# Side-chain edits in a minibinder against CsgC

The target is the curli assembly protein CsgC from Aurantimonadaceae; the sequence used may represent one domain of it. The binding site lies mainly along β-strands, which offer backbone groups for strand pairing, hydrophobic side chains for packing and nearby charged residues.

Target sequence: MRAAGRHSALLAAGIMLVTGGASRAAEPGAIAAIVVEPTDDGVRMTGRAVALSVLSVDAKMTIERSGSGGRTSTSQGGRFTLEKGESADVATVGLSMAAGDALSVELVLSVDGRTIARSVVETAP

Starting binder, 67 residues: RRVKGEAEFKMPFSKEPRLIRVRDETELVISAKNFKYIIEDTPDAVIVYLEIDGKKYPVYEIKKKKQ

Modelled complex:
Amino acid sequence: MRAAGRHSALLAAGIMLVTGGASRAAEPGAIAAIVVEPTDDGVRMTGRAVALSVLSVDAKMTIERSGSGGRTSTSQGGRFTLEKGESADVATVGLSMAAGDALSVELVLSVDGRTIARSVVETAP
Amino acid sequence: RRVKGEAEFKMPFSKEPRLIRVRDETELVISAKNFKYIIEDTPDAVIVYLEIDGKKYPVYEIKKKKQ
Repeated sequence: MRAAGRHSALLAAGIMLVTGGASRAAEPGAIAAIVVEPTDDGVRMTGRAVALSVLSVDAKMTIERSGSGGRTSTSQGGRFTLEKGESADVATVGLSMAAGDALSVELVLSVDGRTIARSVVETAP
Repeated sequence: RRVKGEAEFKMPFSKEPRLIRVRDETELVISAKNFKYIIEDTPDAVIVYLEIDGKKYPVYEIKKKKQ
């Protein structure tokens, strides 16, 4: 049923002779999880990937902090091969924060350059 | 399919209350047919779960500061 899937399969190949054997039955292939933990003078952030099928993901956690002291941006990540049901902490970053500082944390998981999961935590005004 | 969620938490590392917005802007459209977010506010953390096919996976955890 390609009409309901906004998948690439909808598009090009209107001649569908093989629809049932979709390789994308298990979705998403991974979950991007973000843990935020307070510290005495700021925050520790952990990015975690949870595999829903066996896969190798590229993970990148990007953290931006801004406030009266300026803007800081940092990132951490790597490549992780995970079994179905396995989770891994793919990044851990600690930052100091003052009252009023803005924080944005993004975790992106990708496979072969294609984003399969992205999660964001951010402060609001 | 598309998932958006916002939750307000007291920010444990600040003297003033602050809203923390959690958003999942991922391409869950590929996989998002049978999921929902569940928010659980416990004494130690606010935890957001993504439930897929009856299984819950913690996707956001905002830990509360213990004094």

All structures and outcomes here are computational predictions, untested by experiment.

In the starting model, binder strand 2 pairs with target V120, E122 and A124, and strand 5 with target I34 and V36. Each mutant is built on, and compared with, the best design so far, called the baseline. Residues belong to the binder unless labelled as target residues.

## 1. L19H+I20T+E25D

Relative to the baseline, L19H+I20T+E25D is predicted to disfavor complex formation. These positions lie in strand 2, where L19 pairs with and rests against target A124, I20 grazes target V121 to T123, and E25 forms a salt bridge with target R118. Lost hydrophobic surface or the shorter reach of aspartate could matter, but the mutant cannot be placed reliably, so its contacts are unknown.

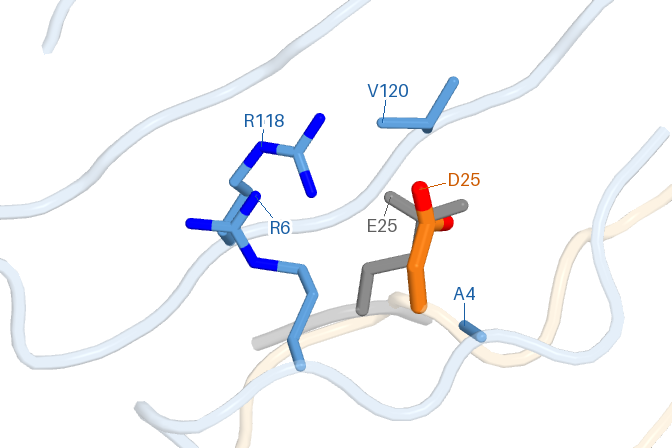
E25D with target A4, R6, R118 and V120, showing the old side chain in gray, the new one in orange and target residues in blue. Dashes in these pictures mark polar contacts in a single prediction; the discussion ignores those that don't recur across predictions.

## 2. S31W+E61R

When S31W+E61R is modeled, the complex is destabilized. Loop residue S31 has no persistent target contact, whereas E61 in strand 5 pairs with target I34 and V36 and lies against target V35. The mutant's binding geometry is uncertain, leaving both the bulky tryptophan and the charge reversal as possible causes.

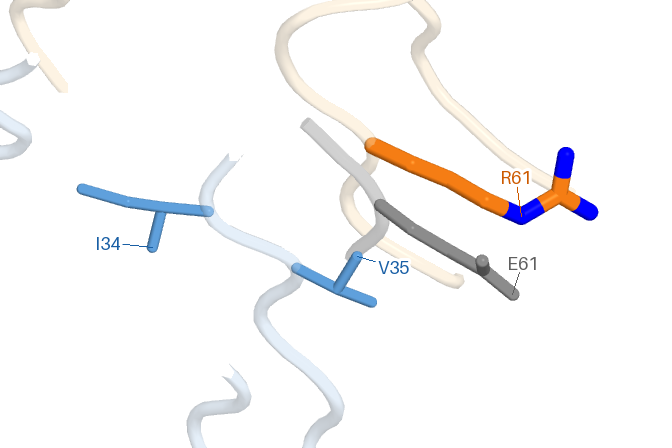
E61R with target I34 and V35.

## 3. E27Y+S31G+Y57H

When E27Y+S31G+Y57H is introduced, predicted binding is weakened. E27 in strand 2 only brushes target T115, and S31 has no lasting partner, but Y57 in strand 5 covers target I31, V50 and L52. A smaller, more polar histidine may suit that hydrophobic patch less well, although no dependable model of the mutant complex supports this.

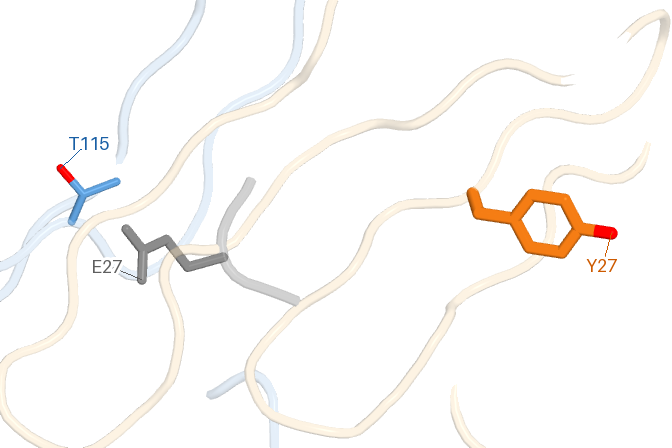
E27Y with target T115, the mutant overlaid on the baseline pose.

## 4. R21Y+K63E

It would seem that R21Y+K63E leaves predicted affinity lower. R21 in strand 2 both pairs and forms a salt bridge with target E122, while K63 in strand 5 pairs with target V36 and lies against target V35 and E37. Both edits remove positive charge beside a target glutamate, a plausible cost, though the new contacts are unresolved.

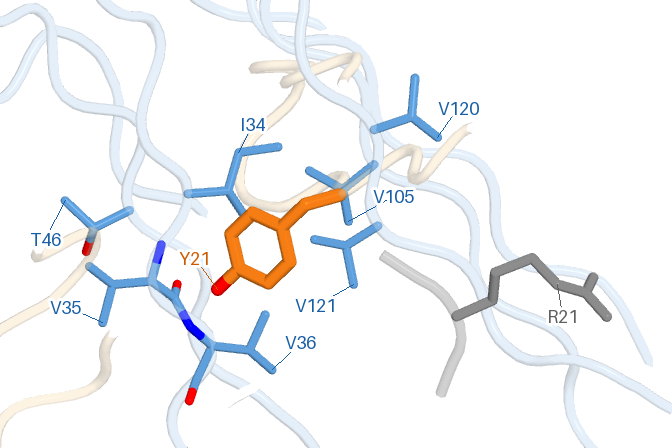
R21Y overlaid on the baseline pose, with target residues including I34, V36, V120 and V121.

## 5. R18E+R21L

Relative to the baseline, R18E+R21L seems to disfavor complex formation in the model. Loop residue R18 hydrogen-bonds to the backbone of target D101. Glutamate lacks arginine's side-chain donors, and leucine cannot keep the salt bridge from position 21 to target E122. Either change might contribute, but the mutant has no trustworthy placement.

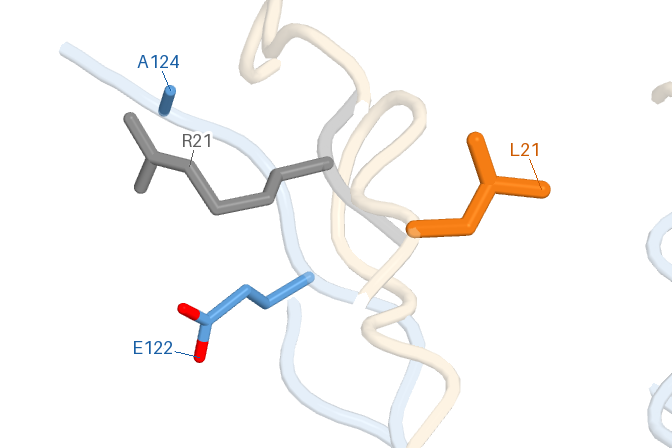
R21L overlaid on the baseline pose, with target E122 and A124.

## 6. R23E+D24N+I30P

When R23E+D24N+I30P is modeled, the complex is greatly stabilized, and this mutant becomes the baseline. In strand 2, position 23 stays paired with target V120 but switches its salt bridge from target E122 to target R118. D24 made only glancing contact, whereas N24 hydrogen-bonds to target S119 and the backbone of target A32. Unlike aspartate, its amide can donate hydrogen bonds, which may help it link these target strands. In the loop, P30 meets target E27, where I30 had no stable contact.

The binder also shifts: R2 and Y60 gain hydrogen bonds to the backbone of target T115 and V120, respectively, while T26, V59 and I62 lose some packing. No single edit can be credited.

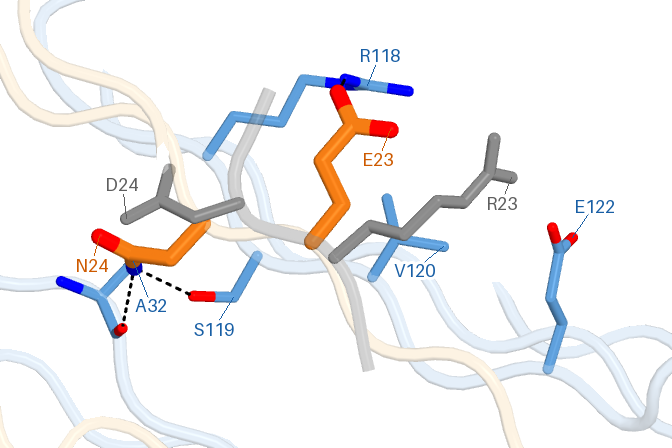
R23E+D24N with target A32, R118, S119, V120 and E122.

## 7. L19V+N24M+P30I

When L19V+N24M+P30I is introduced, predicted binding is greatly weakened. V19 preserves leucine's contacts with target A124. M24, however, loses the hydrogen bonds to target A32 and S119, and I30 loses the packing against target E27. The contacts therefore suggest that the cost arises at position 24, position 30 or both.

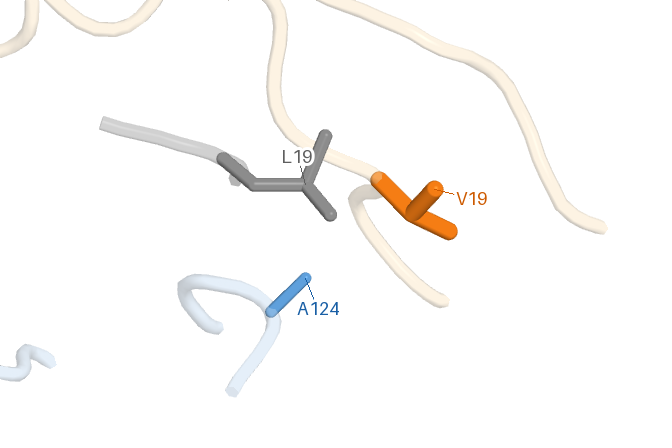
L19V with target A124, the baseline binder overlaid on the mutant pose.

## 8. R18S+R21F+I62E

It would seem that R18S+R21F+I62E leaves predicted affinity much lower. S18 loses arginine's contacts with target D101 and T123, and F21 loses both pairing and salt bridge with target E122. Position 62 in strand 5 only skims target V36 before and after. The binder moves, and N24 loses its bond to target S119. A loosened start of strand 2 and its preceding loop is a plausible explanation.

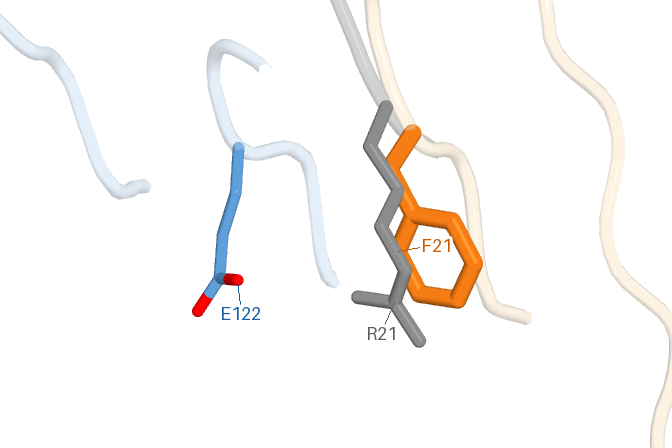
R21F with target E122.

## 9. L19T+Y60F

Relative to the baseline, L19T+Y60F is predicted to favor complex formation, and both edits are carried forward. T19 keeps the backbone bond to target A124 but gives up leucine's packing. In strand 5, F60 retains packing against target I34, S119, V120 and V121, without tyrosine's hydrogen bond to target V120. The salt bridge from E25 to target R118 also disappears.

These losses do not explain the gain. Phenylalanine may suit the largely nonpolar patch better, or threonine may favor the strand conformation.

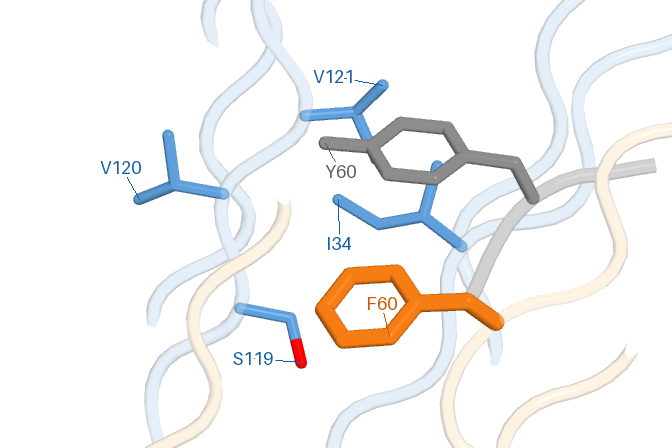
Y60F with target I34, S119, V120 and V121.

## 10. E27D+L50E

When E27D+L50E is modeled, the complex is strongly destabilized. In this baseline, binder E27 pairs with target I116 and forms a salt bridge with target R114. D27 keeps the pairing but loses the bridge, probably because it is shorter. In strand 4, E50 loses leucine's faint contact with target I31, and its charge might also disturb the binder's fold.

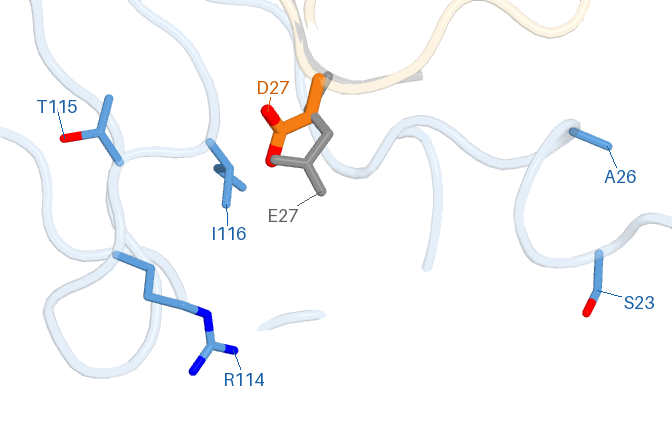
E27D with target residues including R114, T115 and I116.

## 11. E16K+E61G+K63W

When E16K+E61G+K63W is introduced, predicted binding is essentially unchanged, and the baseline is retained. Loop residue K16 loses glutamate's hydrogen bond to target G100, and G61 no longer packs against target V35. Despite a shift in pose, G61 and W63 maintain their backbone pairing, and W63 meets target E37 as lysine did. This stretch of strand 5 may rely chiefly on its backbone.

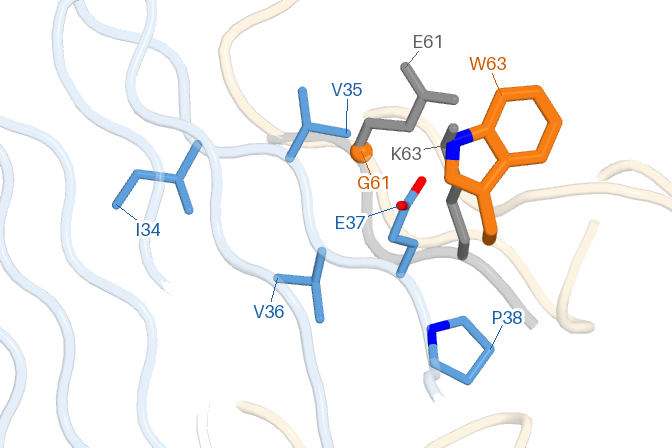
E61G+K63W with target I34 through P38.

## 12. R18E+Y37V

It would seem that R18E+Y37V leaves computed affinity much lower. R18 lies against target G100 and T123 and bonds to the backbone of target D101, whereas E18 merely grazes target T123. In strand 3, the smaller V37 loses tyrosine's packing against target M16 and V18. The binder repositions, and either loss could be responsible.

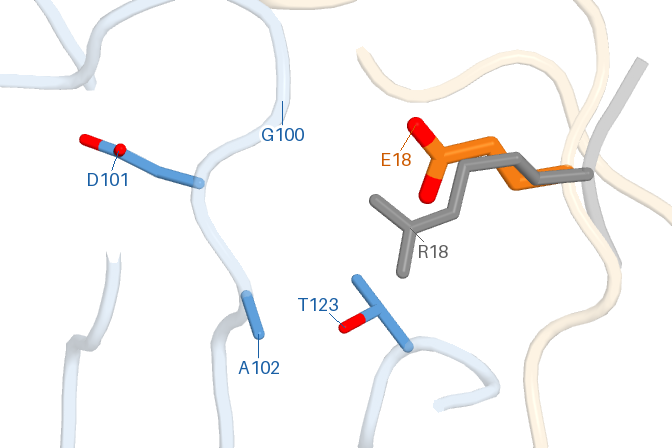
R18E with target G100, D101, A102 and T123.

## 13. K4L+Y37Q

Relative to the baseline, K4L+Y37Q is predicted to strongly disfavor complex formation. As the pose shifts, position 4 in strand 1 loses its pairing with target T19, and Q37 fails to replace the ring's contacts with target M16 and V18. Together with mutant 12, this suggests that the patch favors a large aromatic side chain, although neither mutant isolates position 37.

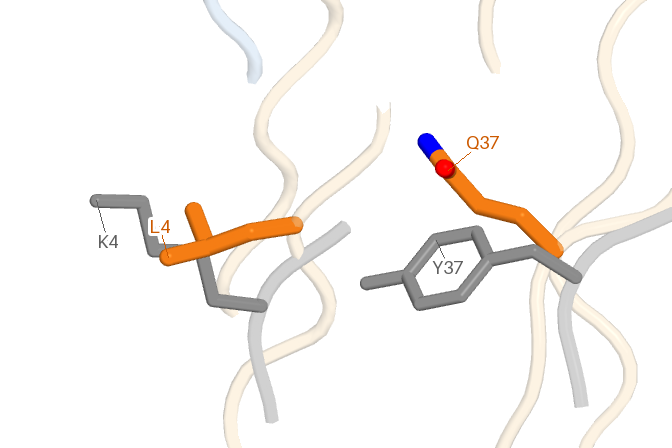
K4L+Y37Q, the baseline binder overlaid on the mutant pose, with no target residue near enough to draw.

## 14. F35Y+I39R+V59E

When F35Y+I39R+V59E is modeled, the complex is destabilized. In strand 3, Y35 loses phenylalanine's packing against target V18, and R39 loses a marginal contact with target G14. E59 in strand 5 stays paired with target I34 and gains contact with target I31. The binder shifts, however, and the salt bridges of R21 and E23 break. Added polarity near hydrophobic target surfaces may be the cause.

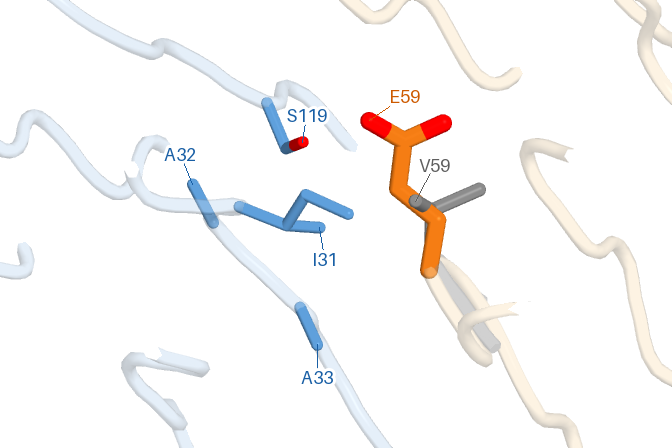
V59E with target I31, A32, A33 and S119.

## 15. E23R+I39M+F60H

When E23R+I39M+F60H is introduced, predicted binding is about the same, and the baseline stands. R23 returns its salt bridge from target R118 to target E122, and M39 loses the light contact with target G14. H60 trades much of phenylalanine's packing for hydrogen bonds to target S119 and V120. In the shifted pose, N24 bonds to target R118 in place of target S119, and E25 bridges to target R118, so gains may offset losses.

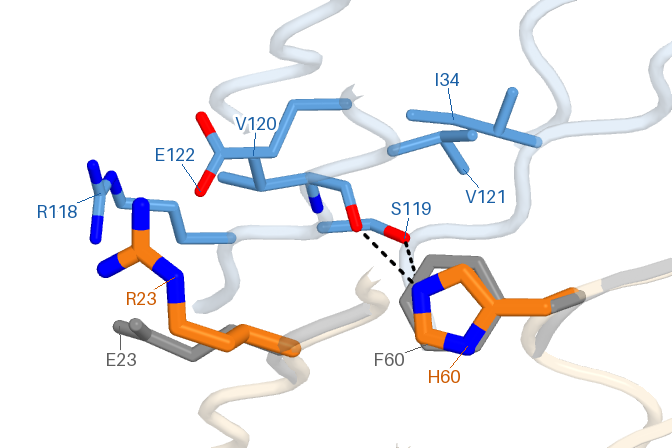
E23R+F60H with target I34 and R118 through E122.

## 16. R1G+E23R

It would seem that R1G+E23R leaves predicted affinity where it was, and neither edit is kept. The N-terminal residue has only marginal contact in either form. R23 sits near the like charge of target R118 but packs against target V120 and bridges to target E122, which R21 no longer does. With mutant 15, this suggests that position 23 accepts either charge because a partner exists for each.

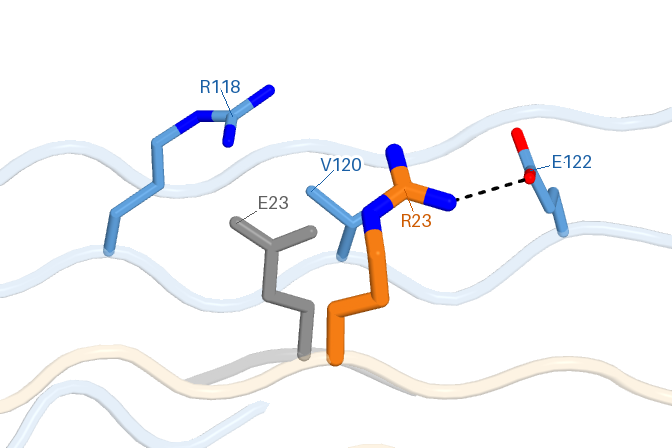
E23R with target R118, V120 and E122.

## 17. E27W+I62W

Relative to the baseline, E27W+I62W is predicted to disfavor complex formation. W27 spreads over target T115 to A117 and stays paired with target I116, but forfeits the salt bridge to target R114. W62 retains isoleucine's contact with target V36 but not target V121, and the pose shifts. As in mutant 10, the missing bridge may contribute.

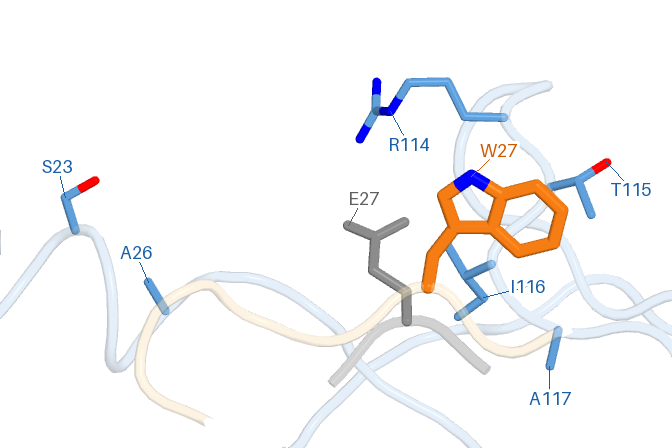
E27W with target S23, A26 and R114 through A117.

## What the target favors

The best design is mutant 9, which carries L19T+R23E+D24N+I30P+Y60F. Its interface is modeled with confidence, and its predicted binding is far better than that of the starting binder.

Final binder: RRVKGEAEFKMPFSKEPRTIRVENETELVPSAKNFKYIIEDTPDAVIVYLEIDGKKYPVFEIKKKKQ

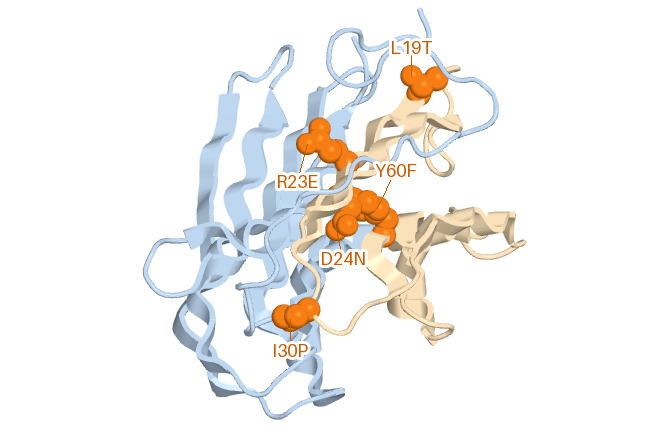
The final complex, with the target pale blue, the binder pale orange and side chains that differ from the start as orange spheres.

The predictions favor a binder that pairs strand 2 along target I116 to A124, strand 5 with target I34 and V36, and strand 1 with target T19 and G21. Since edits were always combined, individual side-chain preferences remain inferences.

Aromatic residues appear to suit the hydrophobic patches: F60 against target I34 and V121, Y57 against target I31, V50 and L52, and F35 and Y37 around target V18. The favored polar groups are an amide at 24, arginines at 18 and 21, and a glutamate at 27 long enough to reach target R114, accompanied by proline in the loop at 30.

Position 23 tolerates either charge, and 61 and 63 accept some substitutions that preserve pairing, although mutants reversing their charges fare worse. The predictions argue against replacing R18, R21, N24 or Y37, shortening or neutralizing binder E27, and introducing charge at hydrophobic positions such as 50 and 59.